# Designing a minibinder against an ESAT-6-like protein from Vallitalea

A lone tryptophan sits in a loop of this target, an ESAT-6-like protein from Vallitalea, beside a stretch of helices rich in leucine and aromatic residues. A 63-residue minibinder was modelled against this surface. All structures and effects described here are computed predictions, plausible but untested by experiment.

Target sequence: MSKSINVTPETLITQSKNVTTKVEEYETLYKKLISEVESLSSQWKGEGNSAYVTQITAFEPKFRSLQQVLNNYAEFLLKAAKVYRETEGNIVSNAKRLAK

Starting binder: MHFSFRRFLADNPGLQALWRLFAEQNPEAEEEERDSGRALERLQRRVAELKRRRAAGLPPDPQ

Co-folded model of the target and the binder:
Amino acid sequence: MSKSINVTPETLITQSKNVTTKVEEYETLYKKLISEVESLSSQWKGEGNSAYVTQITAFEPKFRSLQQVLNNYAEFLLKAAKVYRETEGNIVSNAKRLAK
Amino acid sequence: MHFSFRRFLADNPGLQALWRLFAEQNPEAEEEERDSGRALERLQRRVAELKRRRAAGLPPDPQ
């Protein structure tokens, strides 16, 4: 199964959903980690430390940027499914011309 | 709790090939994945260190 092509519109759509699920796992993880840093750091000093806030401010945009990249990749897979269907139609049409 | 997009791609060779095509049209995608992965690892280490210090009765590391 390693090199066989299982690139069908149905598998591309399934793989797009798998990517979206991974993005949701990623979002849950990074939001939890940010919340834990904020909670732990404020417990010891009574309020947020500006260094910790600066760190979180710098990290969160990177996490959101990757979320967007991966969601765009999931959309790319759906577009690939559409192109694959159109190519299959073109292949059948070309085969009919040759059979004349 | 461990997230690895690269391992997810490695488990799905068709997805890895399509990711490379996608990255040709989105030239910062690979760097953004890498940067985000490093940032996530730093944040995970920070949380682990803060939990360790709390358990030891120490104040948070100001780093």

The binder's first two helices lay around target Tyr73, while its third ran from target Leu66 past Phe59 and Phe63 to Trp44. Each mutant was made from the parent sequence, the best design so far, and compared with it. Residues belong to the binder unless assigned to the target.

## Leucine 43 to phenylalanine, arginine 46 to leucine, leucine 50 to methionine, aspartate 61 to proline

This mutant was predicted to bind more strongly than the starting design and became the parent sequence. On the third helix, Phe43 kept leucine's contacts and added target Ile34, Val37 and Ile56. Leu46 traded a hydrogen bond to target Tyr52 for nonpolar packing, Met50 reached target Val37, and Pro61, in the tail, settled against target Trp44. Fuller hydrophobic burial probably helped, though no single mutation could be credited.

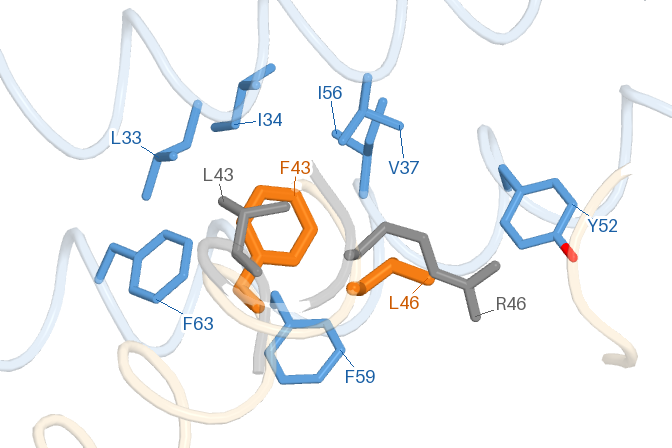
Leucine 43 to phenylalanine and arginine 46 to leucine near target Tyr52, Ile56 and Phe59, with old side chains gray, new ones orange and target residues blue. Only one of the repeated predictions is pictured each time, with dashes for its possible hydrogen bonds; the text counts only contacts that most of the models share.

## Leucine 18 to alanine, proline 61 to serine

The computed effect on binding was negligible, and the parent sequence stayed. Ala18, on the second helix, lost target Leu77. Ser61 lost proline's packing but kept the backbone hydrogen bond to target Tyr52. Neither original side chain appeared essential.

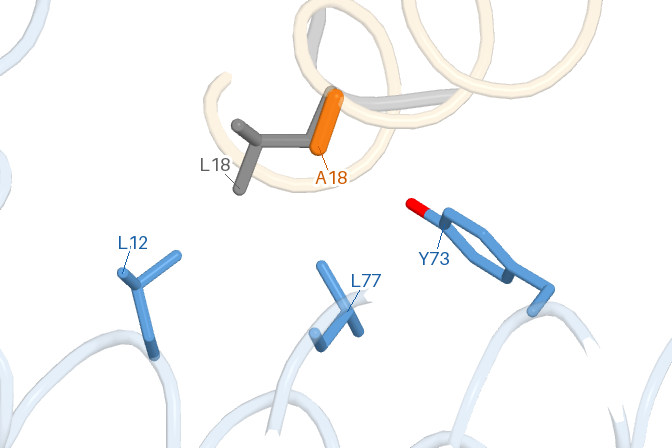
Leucine 18 to alanine near target Tyr73 and Leu77.

## Alanine 29 to arginine, glutamine 44 to phenylalanine

Against the parent sequence, this pair left a poorer predicted binder. Arg29 hydrogen-bonded to the backbone of target Ala99, and Phe44 added target Leu29. However, Trp19 lost target Leu70 and Leu40 lost target Leu29, so the larger side chains may have disturbed existing packing.

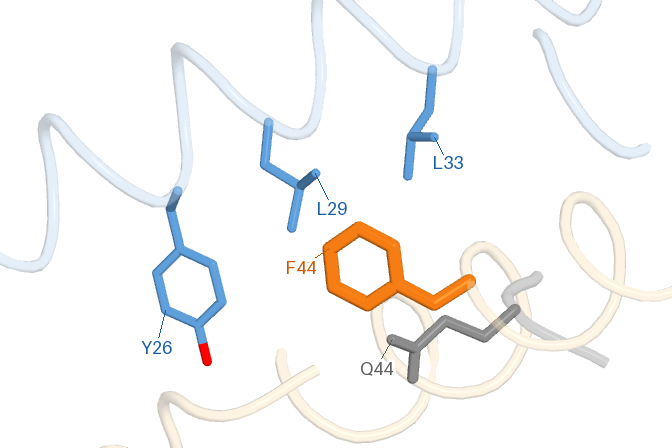
Glutamine 44 to phenylalanine near target Leu29 and Leu33.

## Asparagine 12 to glutamine, alanine 17 to glycine, methionine 50 to phenylalanine

For modelled binding, these mutations were highly detrimental. Gln12 packed against target Gln15, but Phe50 lost target Leu40, and Leu15 separated from target Val19 and Tyr73. Position 17 made no lasting contact, although glycine could have loosened its helix.

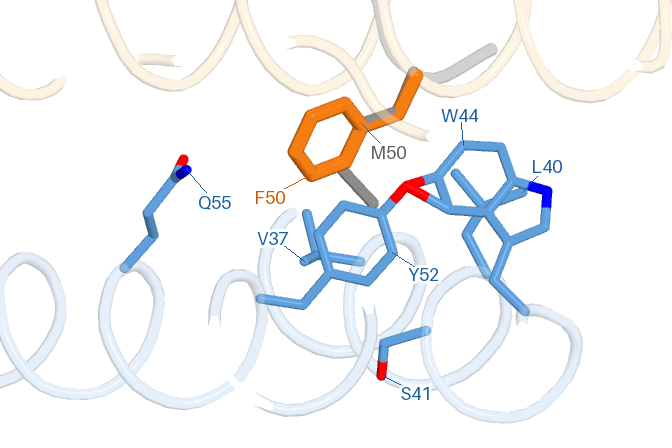
Methionine 50 to phenylalanine near target Val37, Leu40 and Trp44.

## Alanine 17 to glutamine, leucine 40 to arginine

With these mutations, the predicted complex weakened sharply. Gln17 only grazed the target. Leu40 had nestled among target Tyr26, Leu29 and Phe63, whereas arginine retained only Phe63. Placing a charge in this hydrophobic patch was the likelier cause.

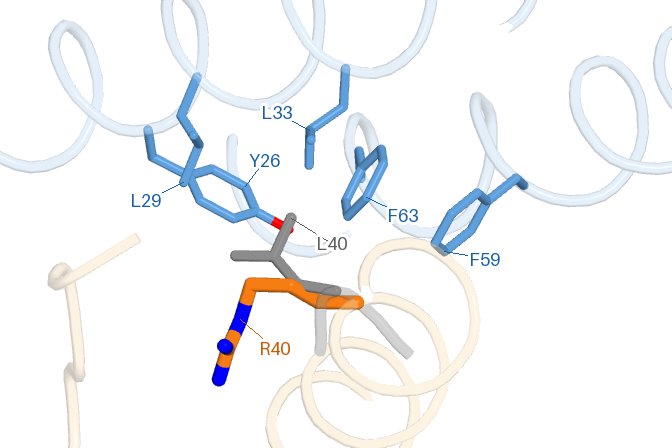
Leucine 40 to arginine near target Tyr26, Leu29 and Phe63.

## Serine 36 to phenylalanine, valine 47 to methionine, lysine 51 to histidine

Predicted affinity fell steeply. Phe36 reached target Tyr26, Phe59 and Phe63 but lost serine's hydrogen bond to the backbone of target Lys62. Met47 slipped off target Leu33, and His51 forfeited the salt bridge to target Glu36. New aromatic contacts apparently could not offset these losses.

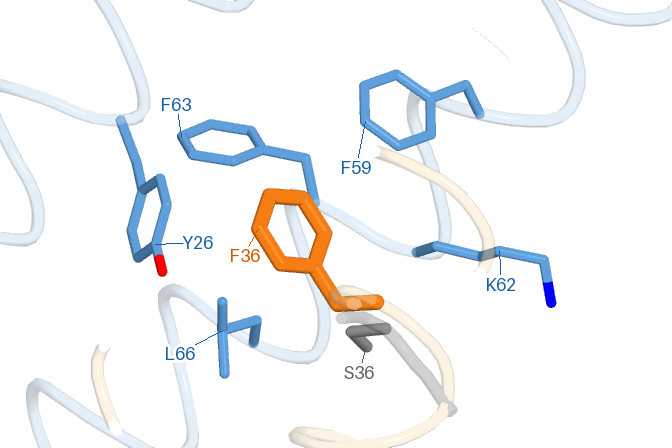
Serine 36 to phenylalanine near target Tyr26, Phe59 and Phe63.

## Glutamate 33 to leucine, serine 36 to threonine

In this mutant, modelled binding was stronger, and it became the parent sequence. Leu33 replaced a charged side chain against target Leu66 with a nonpolar one. Thr36 gave up serine's hydrogen bond but added packing on target Phe63. Both plausibly suited this greasy surface.

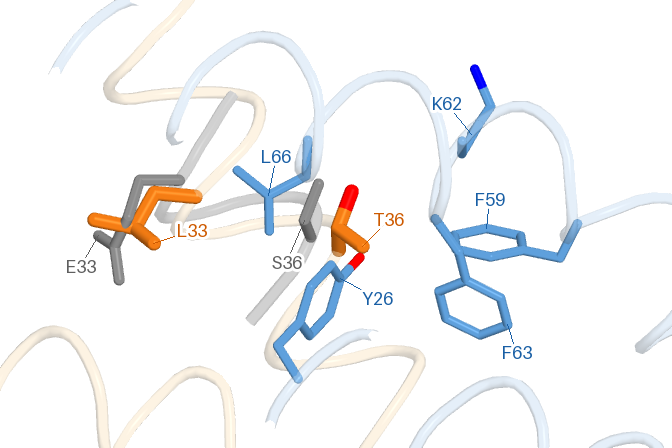
Serine 36 to threonine and glutamate 33 to leucine near target Phe63 and Leu66.

## Leucine 21 to alanine, leucine 33 to glutamine, threonine 36 to asparagine, leucine 46 to arginine

The calculated effect on binding was very unfavorable. Position 21 remained peripheral. Gln33 largely withdrew from target Leu66, and Arg46 left target Tyr52 for Gln55. Although Asn36 hydrogen-bonded to target Tyr26, the added polarity probably undermined the third helix's packing.

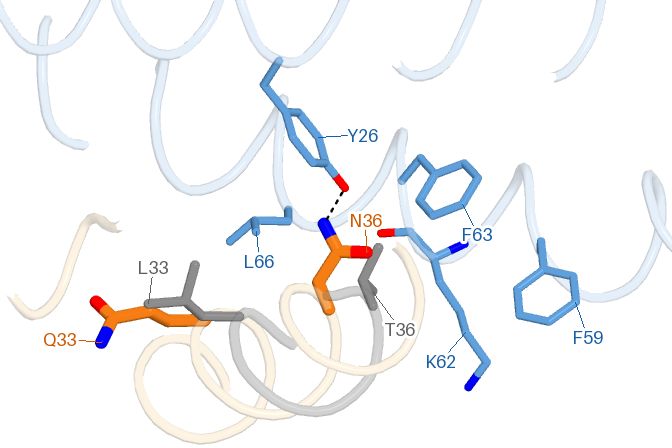
Threonine 36 to asparagine and leucine 33 to glutamine near target Tyr26 and Leu66.

## Leucine 18 to phenylalanine, valine 47 to alanine, arginine 53 to aspartate

These mutations were expected to make a poorer binder than the parent sequence. Phe18 exchanged target Tyr73 for Val7, Leu12 and Ala80, while Asp53 stayed against target Trp44. Ala47 was too short to retain valine's packing on target Leu33 and Glu36, a possible source of the decline.

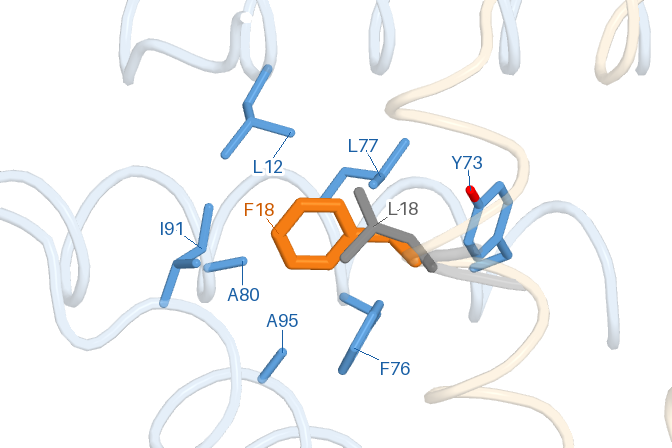
Leucine 18 to phenylalanine near target Leu12, Phe76 and Leu77.

## Leucine 15 to tryptophan, phenylalanine 43 to asparagine, glutamine 44 to asparagine

This combination was detrimental to predicted binding. Trp15 turned toward target Ile5, Thr11 and Leu12, abandoning target Val19, Leu77 and Tyr73, including a backbone hydrogen bond. Asn43 lost target Phe63, and Asn44 scarcely reached target Leu33. Two hydrophobic anchors seemed compromised at once.

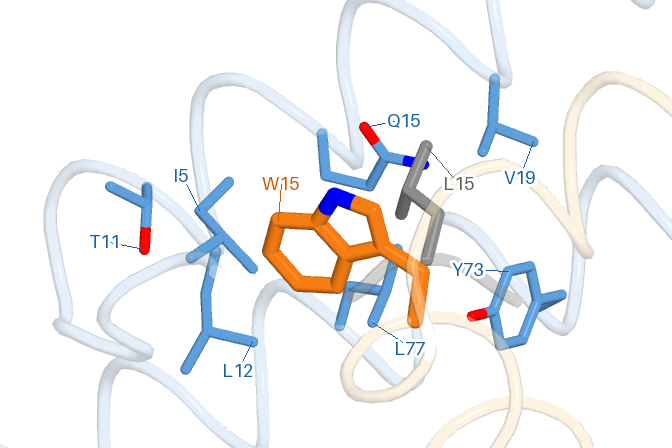
Leucine 15 to tryptophan near target Ile5, Leu12 and Tyr73.

## Alanine 29 to serine, glutamate 32 to isoleucine, alanine 39 to aspartate

The modelled complex held about as well as before, and the parent sequence was retained. Ser29 remained marginal. Ile32 swapped a hydrogen bond to target Ser65 for packing on target Leu66 and Val69. Asp39 formed a salt bridge with target Lys62, without net benefit to the mutant.

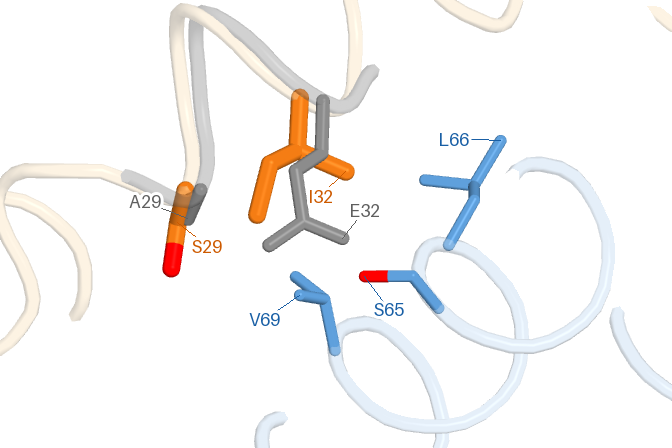
Glutamate 32 to isoleucine and alanine 29 to serine near target Ser65, Leu66 and Val69.

## Leucine 15 to lysine, phenylalanine 22 to isoleucine, alanine 29 to valine

Predicted affinity dropped greatly. Lys15 kept only target Gln15, and Ile22 lost target Asn72 and Phe76. Val29 packed on target Val69, but this was presumably little compensation for stripping the second helix of nonpolar contacts.

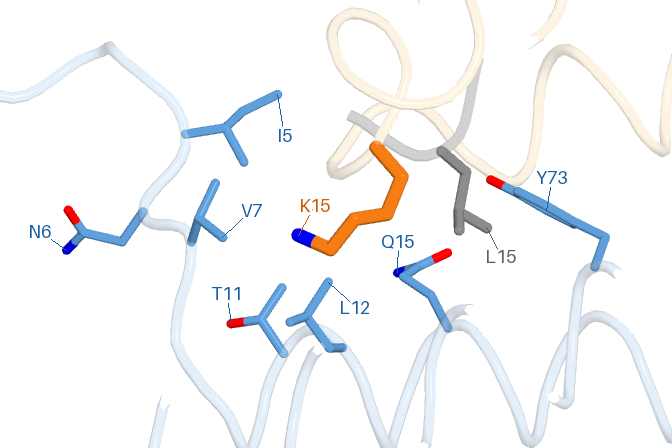
Leucine 15 to lysine near target Gln15 and Tyr73.

## Leucine 15 to phenylalanine, tryptophan 19 to tyrosine, arginine 53 to methionine

This mutant's computed binding was weaker than the parent sequence's. Phe15 turned away from target Tyr73 as tryptophan had, suggesting a poor fit for aromatic rings. Tyr19 lost target Leu70 and its backbone hydrogen bond to target Tyr73. Met53 preserved the contact with target Trp44.

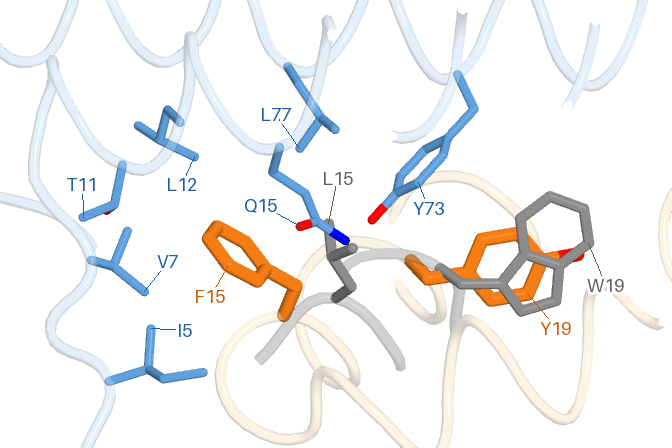
Leucine 15 to phenylalanine and tryptophan 19 to tyrosine near target Leu12 and Tyr73.

## Leucine 21 to valine, glutamine 25 to tryptophan, methionine 50 to isoleucine

The predicted effect on binding was essentially null, leaving the parent sequence in place. Val21 packed on target Phe76, while Trp25 found no stable partner. Ile50 retained target Leu40 and Trp44 and added Tyr52, so another aliphatic residue appeared acceptable there.

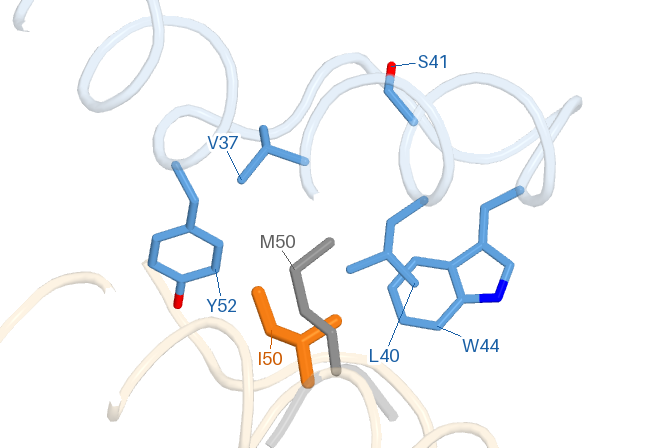
Methionine 50 to isoleucine near target Leu40, Trp44 and Tyr52.

## Proline 13 to leucine, leucine 18 to valine, glutamate 32 to glutamine, leucine 40 to methionine

Relative to the parent sequence, the model indicated a poorer binder. Position 13 stayed clear of the target, and Gln32 kept the hydrogen bond to target Ser65. Val18 lost target Tyr73, and Met40 lost target Leu33. These modest changes did not clearly explain the result.

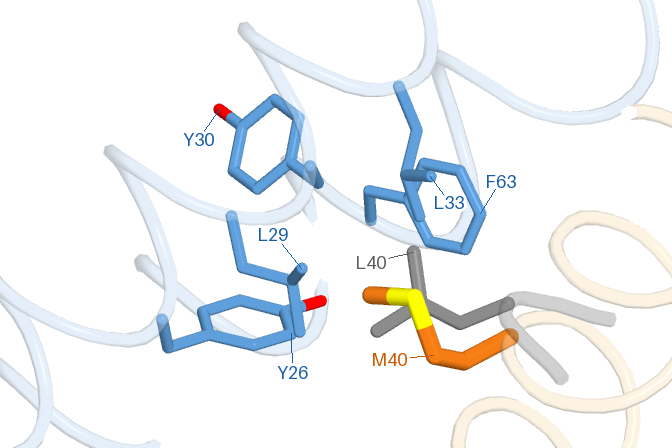
Leucine 40 to methionine near target Tyr26, Leu33 and Phe63.

## Leucine 18 to isoleucine, tryptophan 19 to phenylalanine, threonine 36 to aspartate

These mutations were harmful to computed binding. Ile18 lost target Tyr73, and Phe19 shed the same interactions as Tyr19 had. Asp36 left target Phe63 and only brushed Leu66, consistent with a carboxylate being ill suited to that nonpolar surface.

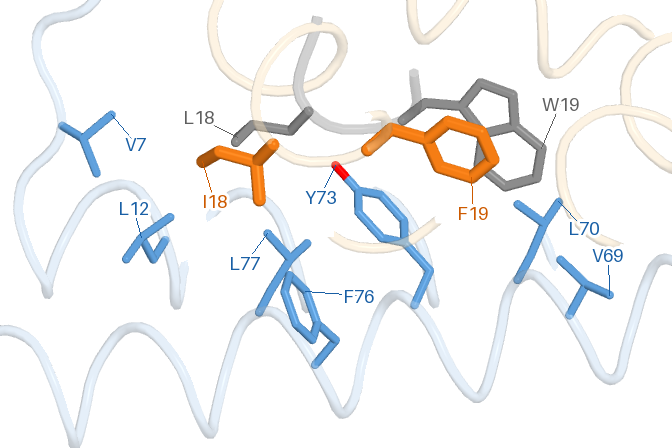
Leucine 18 to isoleucine and tryptophan 19 to phenylalanine near target Leu70, Tyr73 and Phe76.

## Glutamate 31 to arginine, alanine 39 to arginine, glutamate 41 to aspartate

With these mutations, the predicted complex strengthened, and the mutant became the parent sequence. Arg39 lay against target Phe59 as alanine had, and neither Arg31 nor Asp41 made a lasting target contact. The contacts did not explain the gain; altered surface charge was one possibility.

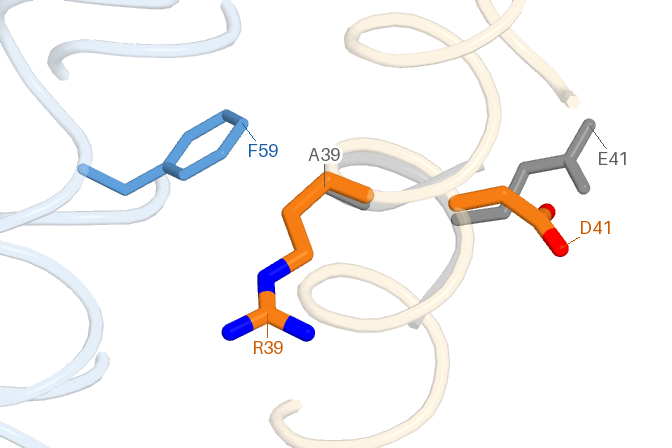
Alanine 39 to arginine and glutamate 41 to aspartate, with target Phe59.

## Phenylalanine 5 to lysine, leucine 9 to tyrosine, leucine 46 to tryptophan, proline 62 to alanine

Predicted affinity went down. On the first helix, Lys5 lost all of phenylalanine's packing on target Val19, Leu70 and Tyr73, and Tyr9 remained peripheral. Ala62 lost a backbone hydrogen bond to target Tyr52. These losses apparently outweighed Trp46's new contacts with target Val37, Leu40 and Asn49.

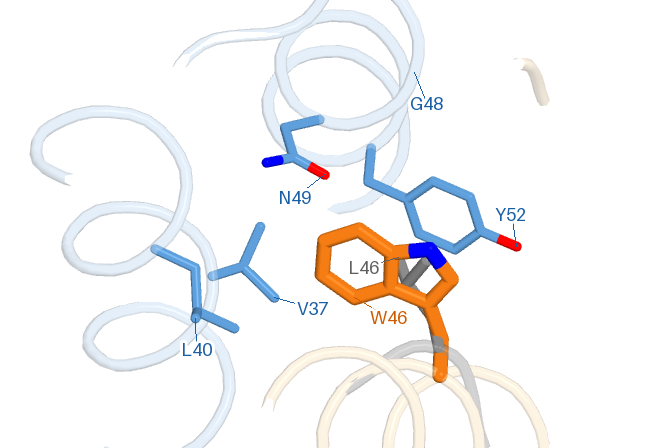
Leucine 46 to tryptophan near target Val37, Leu40 and Tyr52.

## Phenylalanine 8 to isoleucine, alanine 17 to arginine, leucine 18 to glycine

Modelled binding was about as strong as in the parent sequence, which was kept. Ile8 lost target Asn18 and Val19, Arg17 lost target Ile5, and Gly18 made only fleeting contacts. Trp19 and Leu21 gained packing on target Val69 and Phe76, respectively, perhaps compensating. Leu18 again seemed dispensable.

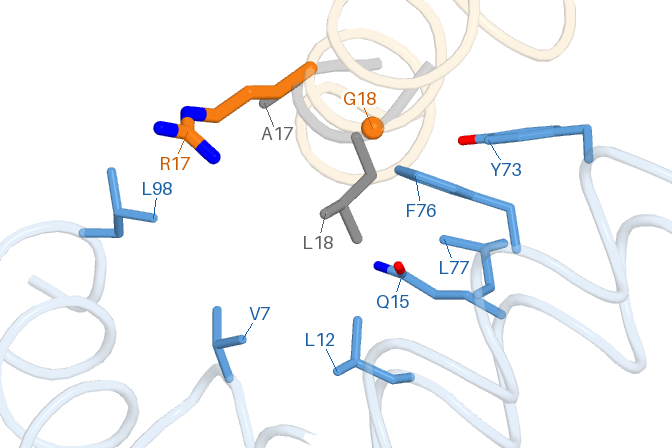
Leucine 18 to glycine and alanine 17 to arginine near target Tyr73, Phe76 and Leu77.

## What the target wants from a binder

The best design carried Arg31, Leu33, Thr36, Arg39, Asp41, Phe43, Leu46, Met50 and Pro61. It was predicted to bind far better than the starting design, with a confidently modelled interface.

Final binder: MHFSFRRFLADNPGLQALWRLFAEQNPEAERELRDTGRRLDRFQRLVAEMKRRRAAGLPPPPQ

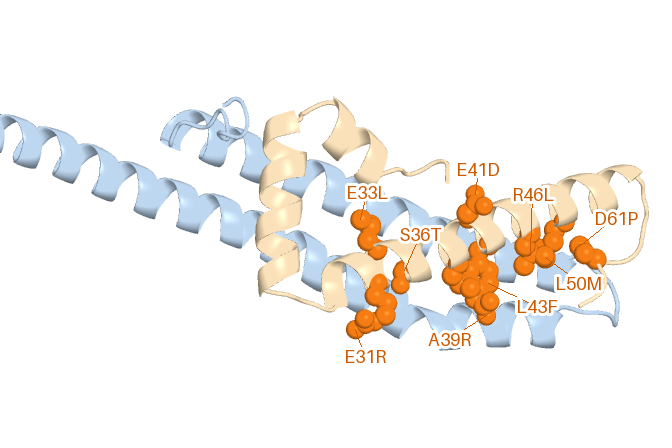
The final complex, with the target pale blue, the binder pale orange and side chains that differ from the start as orange spheres.

Because mutations came in groups, individual preferences remained inferences. The predictions favored Phe5, Leu15, Trp19 and Phe22 around target Tyr73. Along the third helix, they favored nonpolar Leu33 and compact Thr36 against target Leu66, Leu40 among target Tyr26, Leu29 and Phe63, and Phe43 against target Ile56 and Phe59. Toward target Tyr52 and Trp44, they favored Leu46, Val47 and methionine or isoleucine at 50, with Lys51 paired to target Glu36 and the tail's backbone bonded to target Tyr52.

Positions 8, 32 and 61 tolerated substitution, and position 18 tolerated a much smaller residue. The predictions argued against charges at 5, 15, 36 and 40, aromatic rings at 15, 36 and 50, and smaller rings at 19. Extra contacts in one place seldom appeared to repay the loss of an established hydrophobic anchor.